Student: The target is a carrier domain-containing protein from Chloroflexota: MTEIENKIRKFLSENFILSEQADQLSPSDSFLEKGIIDSTGILELVFFVEDQFNVQIDTAEVLPENFDSIQNLSAYIRRKQGAG

The starting design is a 75-residue minibinder: PPSRNLRVIVVEWGGDTAVQIHERNDDGNPVILATAVFDMPVDSYEISDDGNTVTITLYDEDDDEYYVAVYRRRQ

Computed backbone of the complex, before any changes:
């Protein structure tokens, strides 16, 4: 489990679900389908990512393929960190 | 030099439209300036040349009508 993934699970457990639930999420589990996060929760996630990983997110990049699972979000963060 | 560190984030997943206006402070940390939720999608948005005004245009598909929401930075 990567450091990025650990930070995402920690954020989820602090804001949306219990620690045990966050630890048990599959990396491919959809945040929206699982009912973990809604649209305002995605805004909080965007803010967390910018703050925690010191990257800048364009609204055009706030898409399910980038944000709706631990796996997608981790890959997105790595791309943003490497793009720069 | 850009006075426009404002960024608009729009999330329309799951029915509601959530919009957040951000900037980065002098330390490089993000700051939330405004958050709004609308029951219709964002058609477009524009940040003014001086960076102090965000105009959000919303489209109500049911009524075929456009609505405007304006955020103006406090001095």
């Amino acid at each position: 489990m990567t450091e990025i993934e650990n930070k995402i699970r920690k954020f989820l457990s602090e804001n949306f679900i219990l620690s045990e639930q966050a630890d048990q999420l599959s990396p491919s589990d959809s945040f929206l389908e699982k009912g973990i996060i809604d649209s305002t929760g995605i805004l909080e996630l965007v803010f967390f990512v910018e703050d925690q990983f010191n990257v800048q997110i364009d609204t055009a990049e706030v898409l399910p393929e980038n944000f709706d699972s631990i796996q997608n979000l981790s890959a997105y963060i790595r791309r943003k960190q490497g793009a720069g | 030099p850009p006075s426009r560190n404002l960024r608009v984030i729009v999330v329309e997943w799951g029915g509601d439209t959530a919009v957040q206006i951000h900037e980065r402070n002098d330390d490089g940390n993000p700051v939330i300036l405004a958050t709004a939720v609308f029951d219709m999608p964002v058609d477009s948005y524009e940040i003014s040349d001086d960076g102090n005004t965000v105009t959000i245009t919303l489209y109500d598909e049911d009524d075929d009508e456009y609505y405007v929401a304006v955020y103006r930075r406090r001095q």

How does it sit?

Tutor: Its first three strands lie against a largely helical surface. Binder I9, V11 and W13 cover a hydrophobic patch that includes target I42, L43, V46 and F67, while binder R7 and H22 reach the acidic target E50. These structures, and all the binding effects we discuss, are a model's predictions rather than measurements.

Student: Binder H22 rests on target F47 and hydrogen-bonds to E50. Which way is H22R predicted to push binding?

Tutor: Upward, so it becomes the incumbent, our best design so far. Arginine keeps target F47 and forms a salt bridge with E50, probably because a long, reliably positive side chain suits this acidic edge.

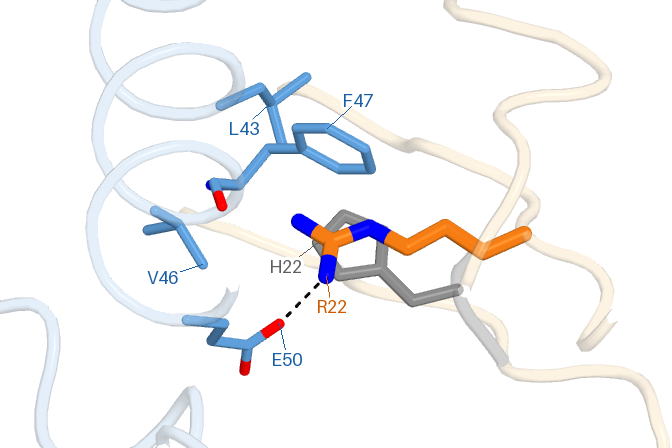
H22R near target F47 and E50, with the old side chain gray, the new one orange and target residues blue. Only one of the repeated predictions is pictured each time, with dashes for its possible hydrogen bonds; the text follows the consensus of the predictions, so the two can differ.

Student: Binder I9 touches target L43 and T59, and binder Q20 touches L43. Is I9Y/Q20A expected to be deleterious?

Tutor: No, it is highly advantageous, and both replacements are kept. Y9 spreads across target V46, F47, E50 and T59 and hydrogen-bonds to E50, while A20 meets F47. The small alanine may leave room for the ring, though their contributions cannot be separated.

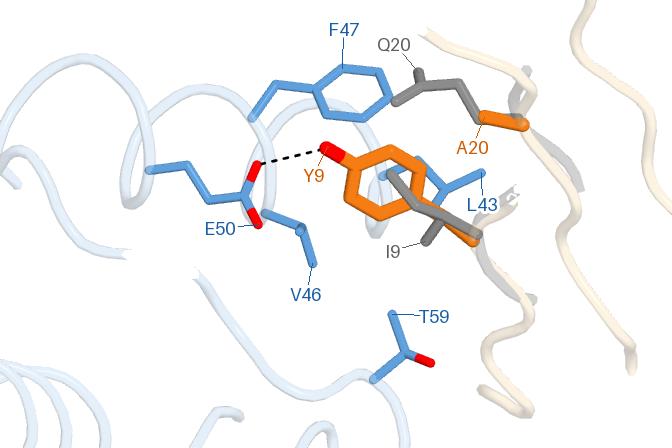
I9Y/Q20A beside target L43, V46, F47, E50 and T59.

Student: Binder R22 now pairs with both target E50 and D51, besides touching F47. Binder V37 touches target S39 and T40. How does R22N/V37L rank in predicted affinity?

Tutor: It is affinity-reducing. N22 retains only target F47, and L37 only S39. The missing salt bridges are a plausible cause, but V37L may contribute.

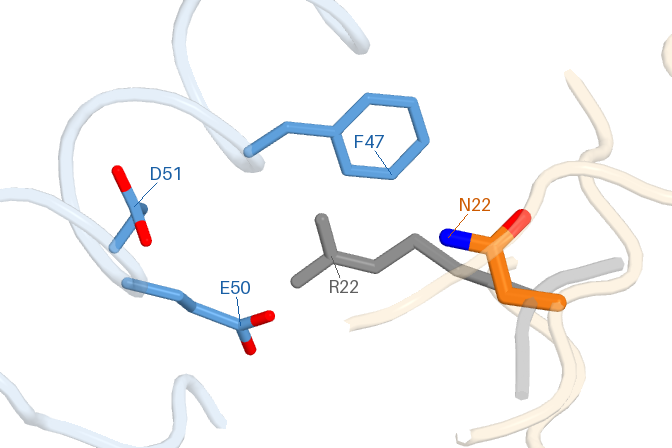
R22N near target F47, E50 and D51.

Student: Does R22Y alone, at that same arginine, leave modelled binding increased, decreased or unchanged?

Tutor: Greatly decreased. Tyrosine still touches target F47 but forms no salt bridges, and binder R7 loses its hold on target E50, Q56 and I57. Packing apparently cannot substitute for charge here.

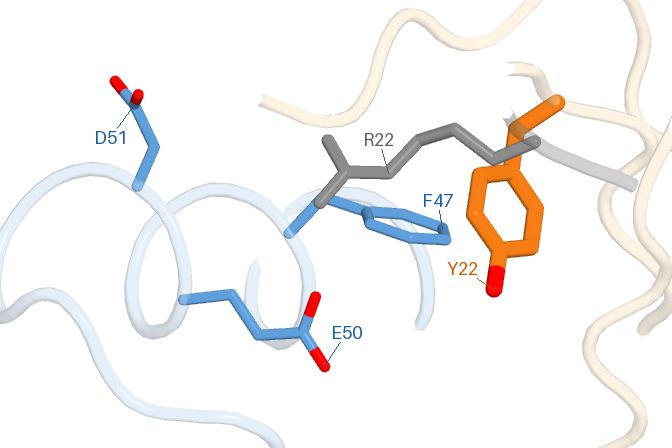
R22Y near target F47, E50 and D51.

Student: E12Y/R22Q changes that salt-bridging arginine along with binder E12, which grazes target V62. Where does predicted binding go?

Tutor: Downward. Y12 also only grazes target V62, while Q22 makes no lasting contact. Losing the positive charge again seems the likelier cause.

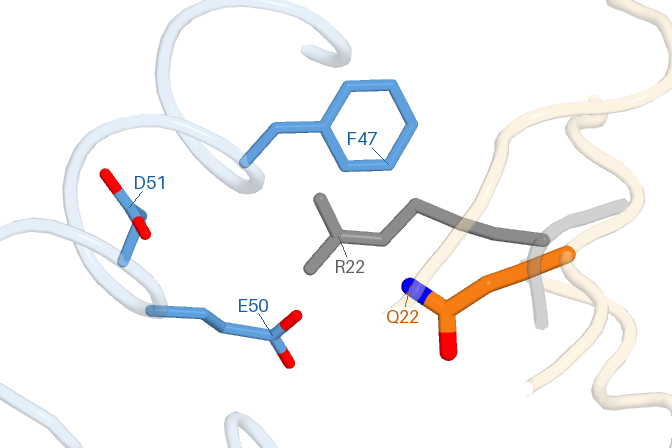
R22Q near target F47, E50 and D51.

Student: Binder A18 sits on target L43, and binder A20 on target F47. Would A18Y/A20V be deleterious in the model?

Tutor: Yes, severely. Y18 touches target S39 and L43 and hydrogen-bonds to the S39 backbone, and V20 adds L43. Yet binder W13 loses target I37 and D38, and binder D16 its hydrogen bond to target S39. The extra bulk may disturb the fit.

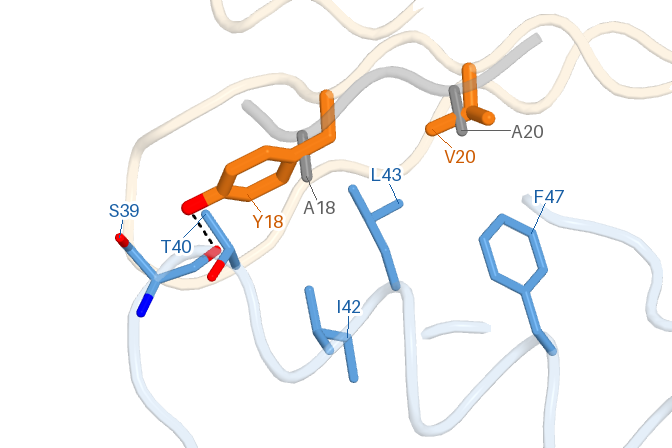
A18Y/A20V beside target S39, L43 and F47.

Student: Binder Y9 spans target V46, F47, E50 and T59, and the binder V10 backbone hydrogen-bonds to T59. How would you classify the computed affinity of Y9K/V10G?

Tutor: Strongly reduced. K9 keeps similar packing and pairs with target E50, but binder R7 loses its contacts, and G10 only brushes target T59. Lysine may compete with R7, or glycine may loosen the strand.

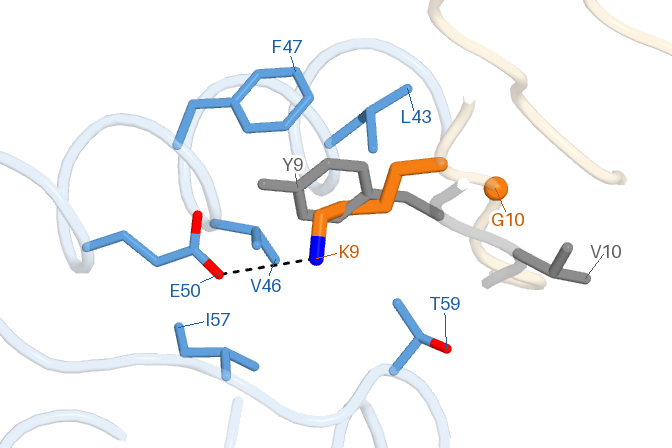
Y9K/V10G beside target V46, F47, E50 and T59.

Student: V10A/P30R changes that same valine and binder P30, which skims target D51. What is the predicted effect?

Tutor: Binding is increased, and this mutant becomes the incumbent. R30 forms a salt bridge with target D51. A10 loses the backbone hydrogen bond, while binder Y9 gains target L43 and binder W13 gains target V62. The added charge plausibly helps, although neither replacement appears alone.

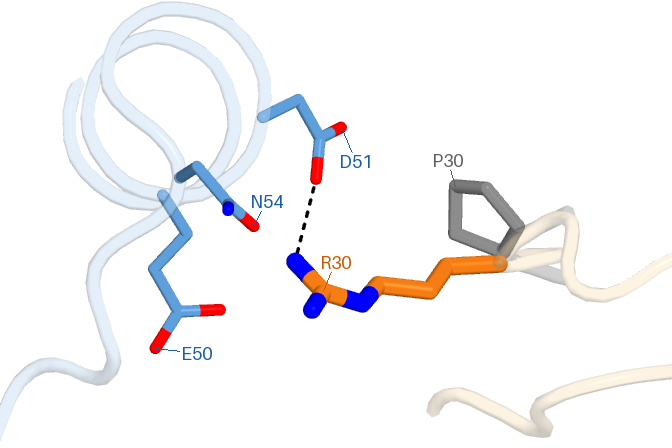
P30R near target E50, D51 and N54.

Student: Binder N25 and V68 have no stable contact with the target. In which direction should N25R/V68I move binding?

Tutor: Nowhere; the prediction stays about level. Neither new side chain engages the target either.

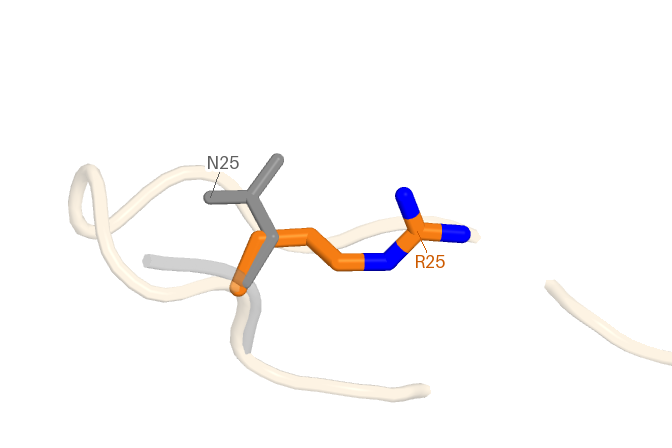
N25R, with no target residue close enough to show.

Student: Binder L6 lies on the first strand without a steady target contact. Is L6V predicted to be deleterious?

Tutor: No, it is roughly neutral. Valine also stays off the target, so belonging to an interface strand seems insufficient to matter.

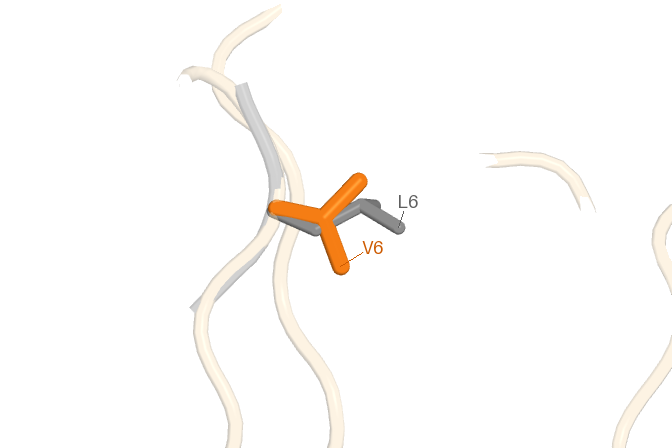
L6V, with no target residue in range.

Student: Binder R7 pairs with target E50, rests on Q56 and hydrogen-bonds to the I57 backbone. Binder A20 touches target F47. Is R7H/A20L expected to enhance affinity, reduce it or be neutral?

Tutor: It reduces it sharply. H7 holds none of those contacts, and although L20 adds target L43, binder Y9 loses target V46 and E50. Histidine probably lacks the reach and charge, and leucine may crowd the tyrosine.

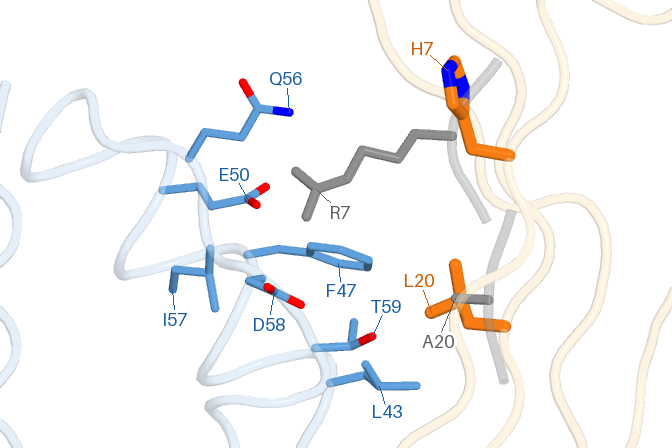
R7H/A20L beside target L43, F47, E50, Q56 and I57.

Student: Binder N25 and D64 both lack firm target contacts. How do you classify modelled binding for N25R/D64R?

Tutor: Essentially unchanged. Neither arginine finds a partner, suggesting that positive charge helps only where it reaches the target's acids.

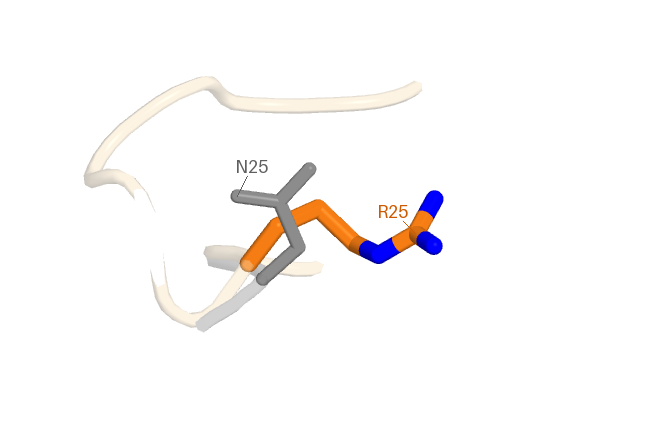
N25R, with no target residue nearby to draw.

Student: Neither binder R4, in a loop, nor binder I56, on the fifth strand, holds the target. Which way does R4E/I56L push predicted binding?

Tutor: It stays about where it is. Both remain out of contact, which probably explains why even a charge reversal is tolerated.

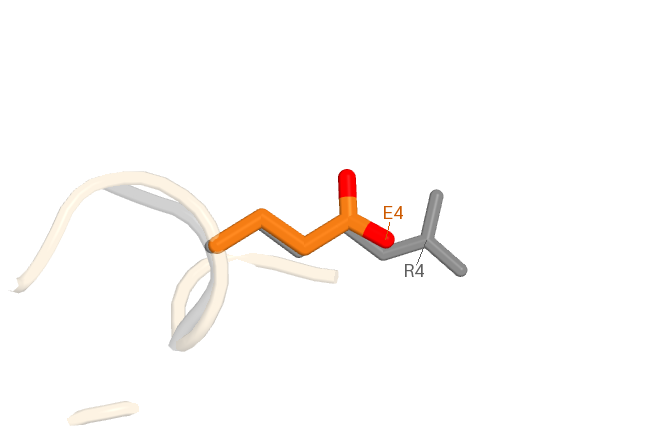
R4E, with no target residue within drawing distance.

Student: Binder D26 is a loop residue without a lasting target contact. Does the model find D26P deleterious?

Tutor: No, it is about neutral. Proline makes no contact either, and the loop seems to accommodate it.

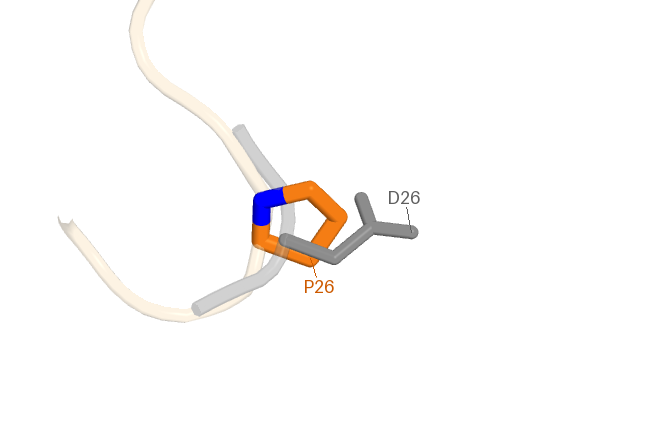
D26P, with no target residue near enough to appear.

Student: Binder D16 touches target S39, and binder R22 still holds target F47, E50 and D51. What class of predicted affinity does D16H/R22Y fall into?

Tutor: Affinity-reducing. H16 keeps target S39, but Y22 has no steady contact and binder R7 lets go, as with R22Y before. Binder R30 picks up target F47 and E50, perhaps compensating in part.

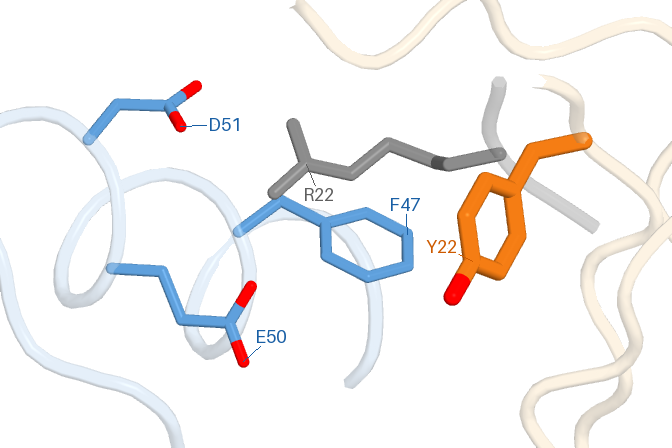
R22Y beside target F47, E50 and D51.

Student: A18N/A20V replaces the binder alanines on target L43 and F47. Is computed binding increased, decreased or unchanged?

Tutor: Markedly decreased. N18 touches target S39 and L43 and hydrogen-bonds to the S39 backbone, and V20 touches L43 and F47, but binder V37 loses target S39 and T40. Crowding is again plausible. Both mutants that enlarge position 18 also carry A20V, so valine alone could be responsible.

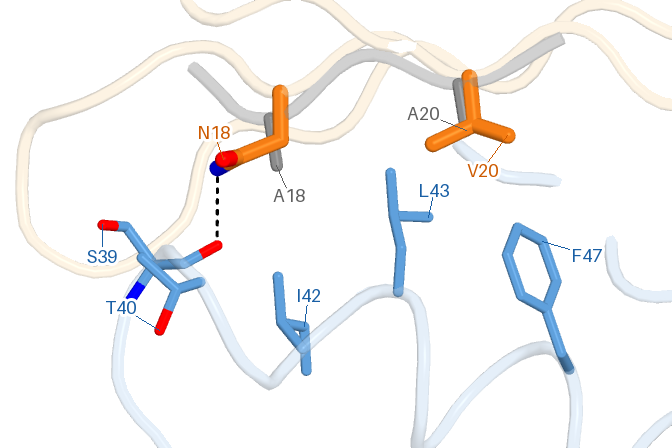
A18N/A20V beside target S39, T40, L43 and F47.

Student: Which design is best overall?

Tutor: The one carrying I9Y/V10A/Q20A/H22R/P30R. It is predicted to bind far better than the start, with a confidently modelled interface: PPSRNLRVYAVEWGGDTAVAIRERNDDGNRVILATAVFDMPVDSYEISDDGNTVTITLYDEDDDEYYVAVYRRRQ

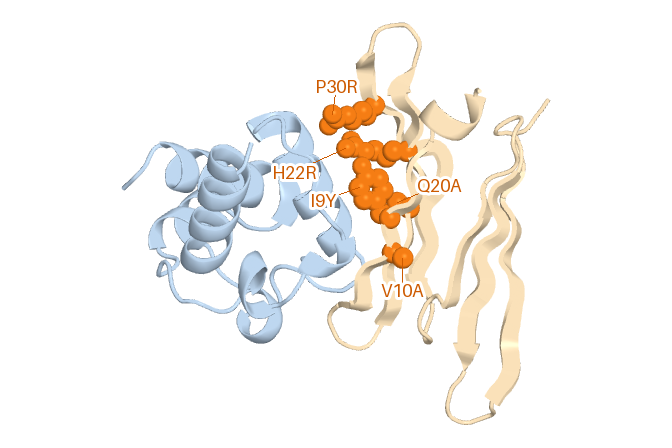
The final complex, with the target pale blue, the binder pale orange and side chains that differ from the start as orange spheres.

Student: What does this target want from a binder?

Tutor: The predictions favor a hydrophobic center bordered by well-placed arginines. Binder V11 covers target I42, L43, T59 and V62, and binder W13 nestles among target L32, I42, L63, P64 and F67, although no mutant tests either. Tyrosine at binder position 9 combines broad packing with a hydrogen bond to target E50. At the acidic edge, binder R7 pairs with target E50, binder R30 with target D51, and binder R22 with both, with the clearest evidence for R22. Small side chains appear to suit binder positions 18 and 20, facing target L43 and F47.

The predictions argue against enlarging that alanine pair or giving up R7 or R22, even when the mutant makes new contacts. Replacements away from the interface, including added positive charge, make little computed difference.